Sequence changes in a minibinder against a bat transposase-like protein

The target is the Tc1-like transposase DDE domain-containing protein of Myotis myotis.

Target sequence: MGYGSRRPVRTPLLSAVTKIKHLQFAQEHKNWTVEHWKKVMWSDESRFQLHHADGRVRIWRKQHESMHPTCMSTTLQTGGGSVMVWGMFSWHDLGPLIRVEQHLNSTTYLSIVADEVHPITLMAYPSGDGFLRQDNAPCHSAHIVQEWFQKHEGDFTLLRWPPQSPDLNPIEHLWDEVRRAIRQLVPQPSNLTELDSAIHQAWCQIPRITFQHLVESMPRRIATVMKAKGGPMKY

Starting binder sequence: SRRARLRRQLRATVEKMAQAQEVLRYLARQIQQTTDPAERRLLQAQFNEYMARFNAYFAEAKRLVRLIKQ

Predicted starting complex, target first:
């Protein structure tokens, strides 16, 4: 019982398993060159919070006083919430960025893979030598998704991904670029529609050298994880 | 051949997608930098137009890819 002295410490067991799988991935790819990593299509989901404008409703809620529909349109819808996106990129180009529901299910994920990822794969890697990175989320492992991948296994290879390894995924830095660009906007997005638009614009303006440099850093990321014996790296 | 013609069409369409993407990158950067609301609104309209062009080219590229895979 690793947490019996002061707090639950089930994380040590989980952390140990995570470190092993993290190191295994690095060892399996220790000889991958930049040219190998250029064939990877990096994908991920990310959530963007609507920044809390001031910690309180910016305008008075008249809903309870007047009960007029006109009065209630200006307050609570702007106070919070988030936009979830699915995105991908490769050394060659930024791929699609798609707003998804807060609960991404397997049917929706399959439509993204079949309608967006697959055509891009055929355009960029026509000989079938591309790799798709996805994490181990349940919607990615669903039977209908796995059947689709098996049917199309000649078109690309799934890159098996270790759990809890965002430090190895270069798309995380692109999410940071998007967040930084949004924080610099004047005025800030005030509702989810504006936030969604801002996310897409920030994504589109990312320079080519930025995402190409991230892919070219992969051999160094792998070497760093091996030097740390599976421990996490700063990313 | 038919497959060769389709591949030439696909390559031309992908080139138009790339050109539109560079325009979108430029416009997004200009929107980020402008502080004038009227200029931002004009840039936003131009961005939306080029996004529609990019999406049309992407849809055509998807159609061509499916035909090639037949």
């Amino acid at each position: 019982m690793g947490y019996g002295s002061r707090r639950p410490v089930r994380t040590p067991l989980l952390s140990a398993v995570t470190k092993i799988k993290h190191l295994q991935f690095a060892q399996e790819h220790k000889n991958w060159t930049v040219e190998h990593w250029k064939k990877v299509m990096w994908s991920d989901e990310s959530r963007f919070q609507l920044h809390h404008a001031d910690g309180r409703v910016r305008i008075w809620r008249k809903q309870h006083e007047s009960m007029h529909p006109t009065c209630m349109s200006t307050t609570l819808q702007t106070g919070g919430g988030s936009v979830m996106v699915w995105g991908m990129f490769s050394w060659h180009d930024l791929g699609p960025l798609i707003r998804v529901e807060q609960h991404l299910n397997s049917t929706t994920y399959l439509s993204i893979v079949a309608d967006e990822v697959h055509p891009i794969t055929l355009m960029a890697y026509p000989s079938g030598d591309g790799f798709l990175r996805q994490d181990n989320a349940p919607c990615h492992s669903a039977h209908i998704v796995q059947e689709w991948f098996q049917k199309h296994e000649g078109d690309f290879t799934l890159l098996r991904w270790p759990p809890q390894s965002p430090d190895l995924n270069p798309i995380e830095h692109l999410w940071d670029e998007v967040r930084r660009a949004i924080r610099q906007l004047v005025p800030q997005p005030s509702n989810l529609t504006e936030l969604d638009s801002a996310i897409h614009q920030a994504w589109c303006q990312i320079p080519r050298i930025t995402f190409q440099h991230l892919v070219e850093s992969m051999p160094r990321r792998i070497a760093t994880v091996m030097k740390a014996k599976g421990g996490p790296m700063k990313y | 051949s038919r497959r060769a013609r389709l591949r030439r069409q696909l390559r031309a369409t992908v080139e138009k997608m790339a050109q539109a993407q560079e325009v979108l990158r430029y416009l997004a950067r200009q929107i980020q930098q402008t502080t004038d609301p009227a200029e931002r609104r004009l840039l936003q309209a131009q961005f939306n137009e080029y996004m529609a062009r990019f999406n049309a080219y992407f849809a055509e590229a998807k159609r061509l890819v499916r035909l090639i895979k037949q």

All structures and outcomes are computed rather than measured, with each change judged from the predicted interface.

1. The first round applies R25->Y/F58->P to the starting binder, the initial parent. In helix 1, R25 contacts target Q205 and the I206 backbone; in helix 2, F58 rests on target I120 and M123. Predicted affinity is severely compromised. No reliable pose emerges, plausibly because proline disrupts helix 2.

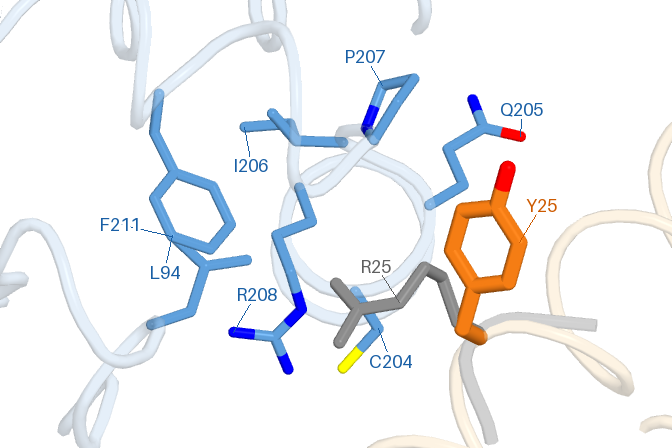
R25->Y near target Q205, I206 and R208, with the old side chain gray, the new orange and target residues blue. These views use one predicted model apiece and draw its polar contacts as dashes; the discussion ignores those that don't recur across predictions.

2. K62->I/K69->R replaces two helix 2 lysines that form salt bridges with target E116 and D155, respectively. There is reason to expect much weaker binding. The binder cannot be placed with confidence. Arginine preserves the charge at 69, but isoleucine cannot pair with an acid, which may explain the loss.

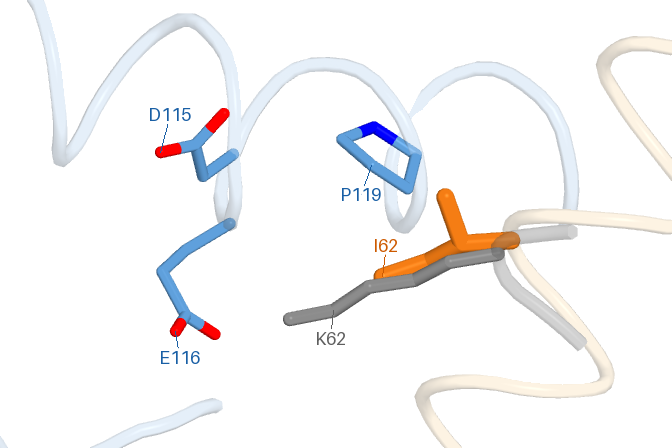
K62->I beside target D115, E116 and P119.

3. Q21->R/N55->A alters a helix 1 glutamine hydrogen-bonded to the target L94 backbone and a helix 2 asparagine with no stable target contact. As a result, predicted affinity decreases sharply. R21 keeps the bond, while target M123 gains binder L10 and loses binder V65. These small shifts do not explain the drop.

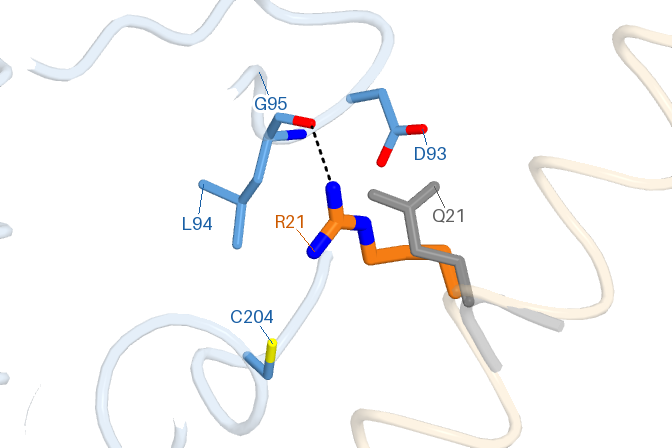
Q21->R near target D93, L94 and G95.

4. E22->L/R25->T replaces the glutamate paired with target R208 and the arginine bonded to the target I206 backbone. This likely makes the binder much looser than the parent. Both interactions vanish, T25 only grazes target C204, and the pose shifts. Threonine is probably too short to reach the same backbone site.

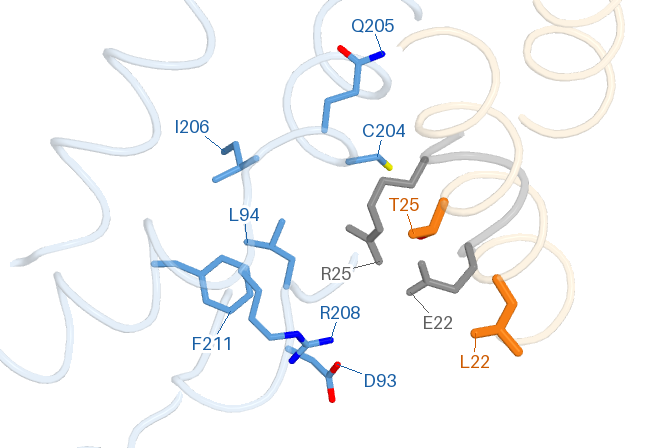
E22->L/R25->T near target C204, I206 and R208.

5. F47->H/F58->Y changes two helix 2 phenylalanines, the first lying against target Q201 and C204, the second against target I120 and M123. Modelled affinity is heavily compromised. No dependable pose results, and the more polar rings may suit these packing sites poorly.

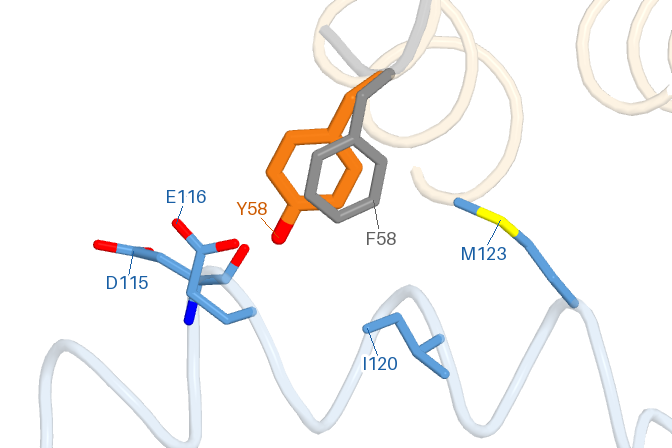
F58->Y, overlaid on the parent's pose, near target E116, I120 and M123.

6. In A28->M/F47->I/K69->P, the helix 1 alanine touches target Q205, F47 meets target Q201 and C204, and K69 reaches target L122 and D155. Binding is expected to be far weaker. The placement is uncertain; crowding at 28, loss of the ring at 47 and a helical proline could each contribute.

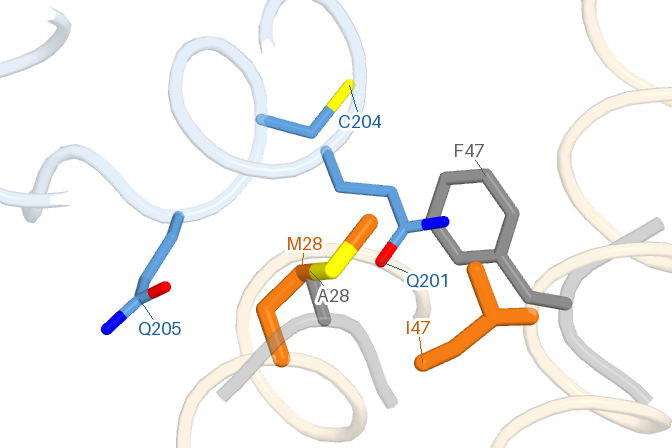
A28->M/F47->I beside target Q201, C204 and Q205.

7. R25->H/Q32->A/Q44->S replaces residues that hydrogen-bond to the target's I206 backbone, A181 backbone and Q201, respectively. Predicted affinity increases, and this design becomes the parent. H25 bonds to the target C204 backbone and S44 keeps the bond to target Q201, although A32 makes little contact and binder E22 loses its salt bridge. Removing a positive charge near target R208 may help, but that replacement is not isolated.

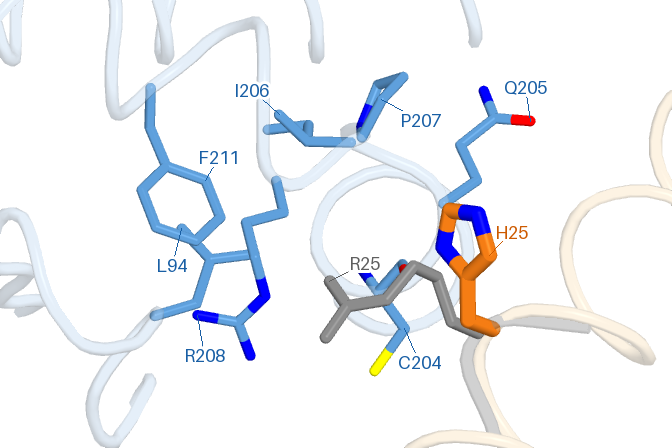
R25->H near target C204, Q205 and R208.

8. A28->V/F47->N/F58->L changes two residues sharing target C204, along with the phenylalanine on target I120 and M123. The binder is likely far looser than its parent. It has no convincing pose, perhaps because branched valine crowds the site at 28 or asparagine cannot replace the broad ring at 47.

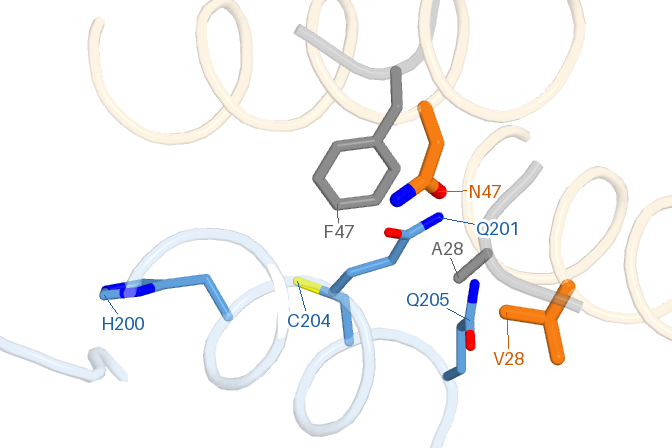
A28->V/F47->N near target H200, Q201, C204 and Q205.

9. V14->K/F58->L pairs the same replacement at 58 with a change to a helix 1 valine that now only brushes target M123. Predicted affinity is improved, and both replacements are carried forward. K14 and L58 touch target M123 lightly, and binder K62 gains packing against target E116. The contacts explain little of the gain, but suggest that leucine was not the main problem in round 8.

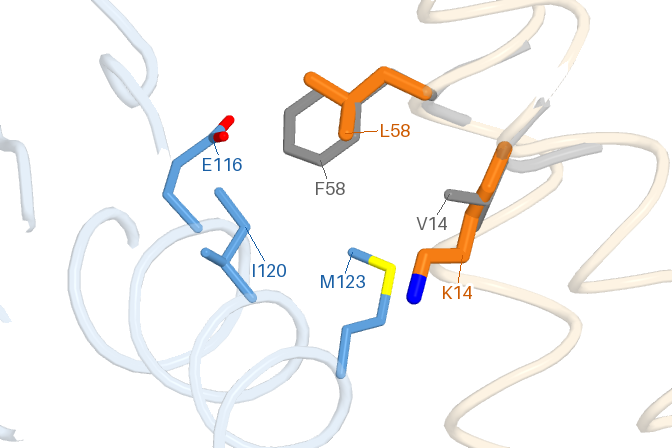
V14->K/F58->L near target E116, I120 and M123.

10. S44->M/M51->F/K69->R lies along helix 2, where S44 bonds to target Q201, M51 skims target C204, and K69 engages target L122 and D155. There is reason to expect much weaker binding. R69 retains its partners and F51 lies against target H200 and C204, but the bond at 44 disappears, as does packing by binder H25 and I31. The added bulk may push helix 1 away.

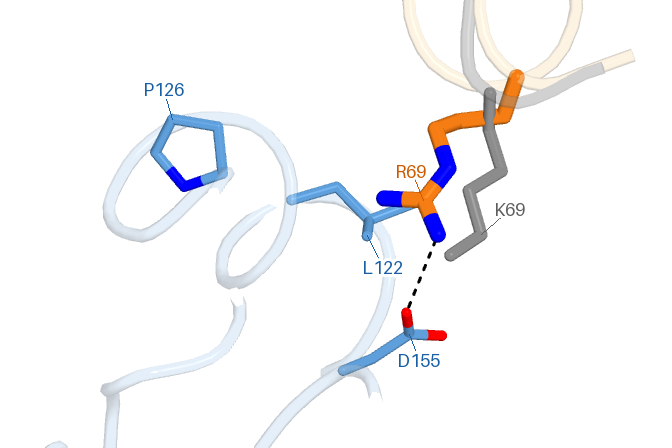
K69->R beside target L122, P126 and D155.

11. F47->E/V65->A replaces the ring on target Q201 and C204 and a helix 2 valine nestled among target P119, L122 and M123. As a result, computed affinity falls steeply. No trustworthy pose remains, possibly because two separate patches lose nonpolar surface together.

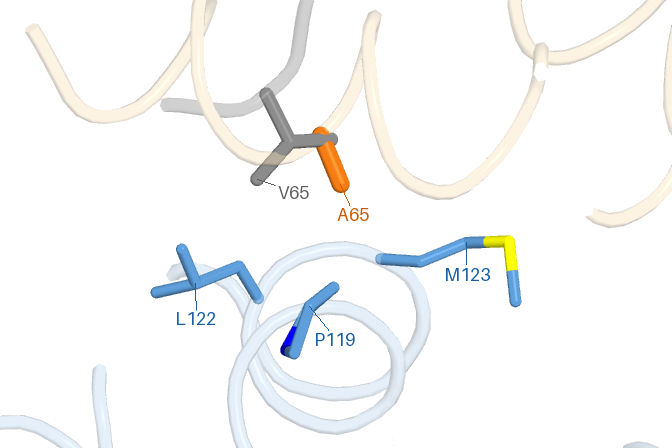
V65->A beside target P119, L122 and M123.

12. H25->R/A61->G/K69->Q affects contacts with target C204 and Q205 at the first position, M123 at the second, and L122 and D155 at the third. The binder is likely neither tighter nor looser, so the parent stays. R25 again bonds to the target I206 backbone, G61 loses most packing, and Q69 hydrogen-bonds to target D155. New bonds from binder K14 and Q21 to the target backbone may offset the losses.

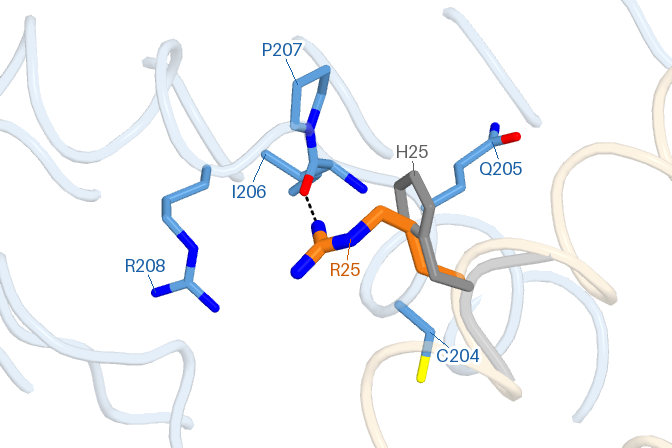
H25->R near target Q205, I206 and R208.

13. L10->M/R29->N changes two helix 1 residues in marginal contact with target M123 and Q205, respectively. Predicted affinity is improved, giving a new parent. Binder M10 and M17 now lie against target M123, N29 bonds to target Q205, and binder K14 and Q21 bond to the target backbone. A closer fit along helix 1 seems to outweigh hydrogen bonds lost by binder R40, S44 and K62.

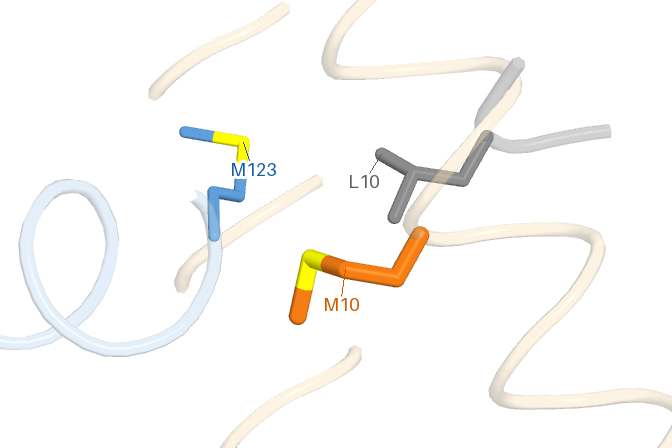
L10->M beside target M123.

14. M10->K/F47->R/F54->V replaces the methionine on target M123, the ring on target H200, Q201 and C204, and a helix 2 ring on target P96. Much weaker binding is expected. The complex has no settled arrangement; charges at packing sites and a smaller residue at 54 could all be responsible.

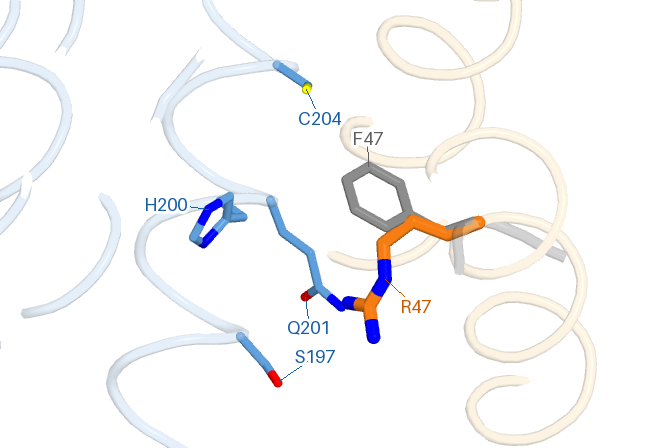
F47->R, overlaid on the parent's pose, near target H200, Q201 and C204.

15. F47->N/K62->M replaces the ring on target H200, Q201 and C204 and the lysine now paired with target D115. Modelled affinity decreases greatly. No reliable pose is found, conceivably because aromatic packing and a salt bridge are removed at once.

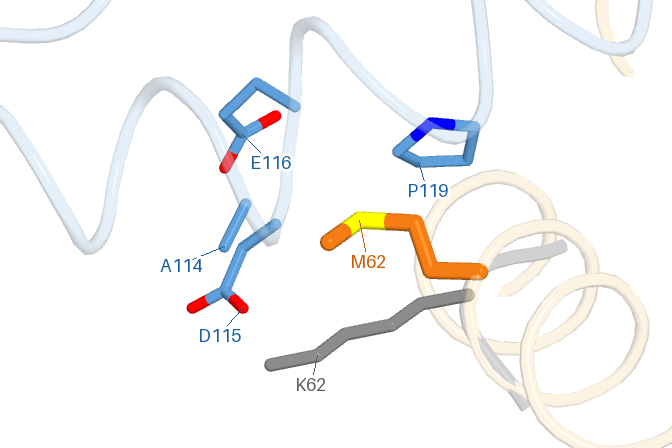
K62->M, overlaid on the parent's pose, near target D115, E116 and P119.

16. A28->Y/V65->Y changes the alanine against target Q201, C204 and Q205 and the valine against target P119 and L122. This likely makes the binder far looser than the parent. Its position is unresolved, and tyrosine may be too large where the helices approach closely.

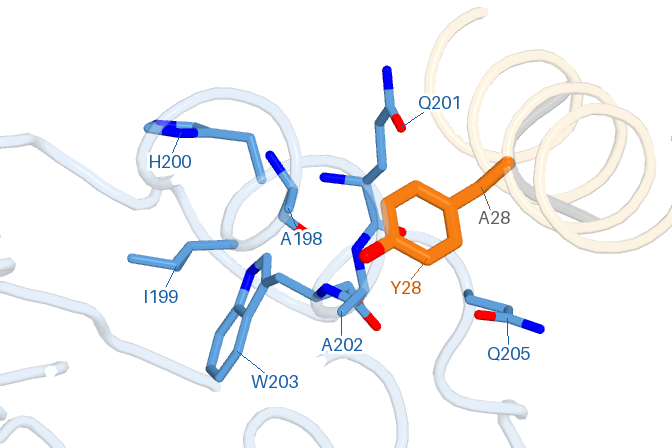
A28->Y, overlaid on the parent's pose, near target Q201, A202 and Q205.

17. L24->P/K62->Q replaces a helix 1 leucine resting on target C204 and the lysine bridging to target D115. Predicted affinity is severely compromised. P24 scarcely reaches target C204, Q62 contacts target P119 with no salt bridge, and binder H25 and L58 lose contacts. Helix distortion and the missing charge are both plausible causes.

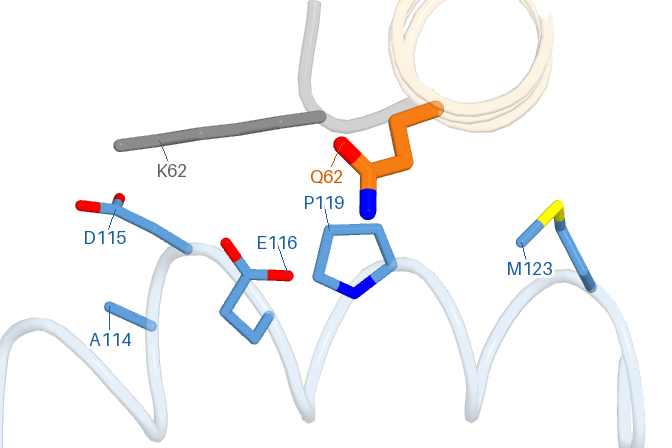
K62->Q near target D115, E116 and P119.

18. A28->K/V65->I/K69->F alters the alanine on target Q201, C204 and Q205, the valine on target P119 and L122, and the lysine paired with target D155. There is reason to expect far weaker binding. The binder cannot be placed reliably, which may reflect crowding at 28 or 65, or the loss of a polar partner for target D155.

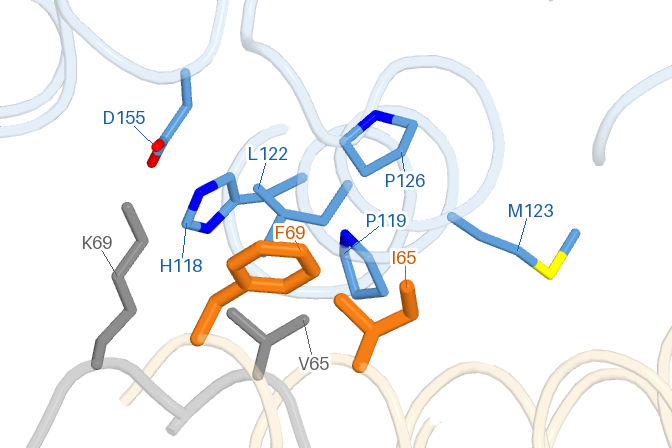
V65->I/K69->F near target P119, L122 and D155.

The best design comes from round 13 and is predicted to bind far better than the start. It carries L10->M/V14->K/R25->H/R29->N/Q32->A/Q44->S/F58->L.

Final binder sequence: SRRARLRRQMRATKEKMAQAQEVLHYLANQIAQTTDPAERRLLSAQFNEYMARFNAYLAEAKRLVRLIKQ

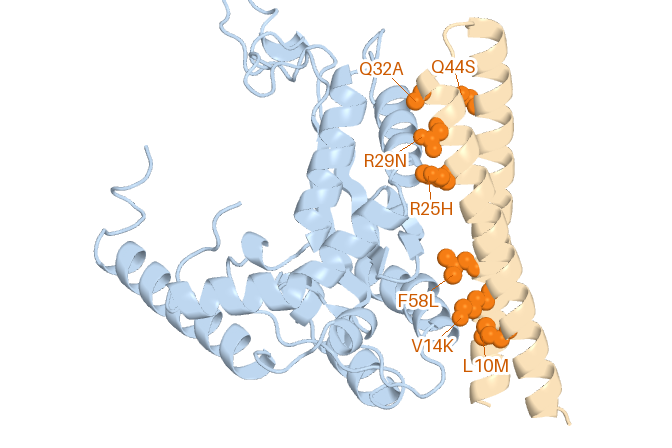
The final complex, with the target pale blue, the binder pale orange and side chains that differ from the start as orange spheres.

The predictions favor a binder that covers two helical patches. Against target H200 to Q205, they favor phenylalanine at binder position 47, a small alanine at 28, leucine at 24, and hydrogen-bonding side chains such as H25 and N29. Around target P119 to M123, they favor moderately sized or small nonpolar residues, namely binder M10, M17, L58, A61 and V65, with binder F54 covering target P96. At the acidic edge, they favor lysine at 62 for target D115 or E116, and lysine or perhaps glutamine at 69 for target D155.

They disfavor helical prolines, larger residues at 28, and replacement of binder F47, K62 or V65. Because every round combines replacements, these preferences are inferred from recurring patterns, and none is established for a single residue alone.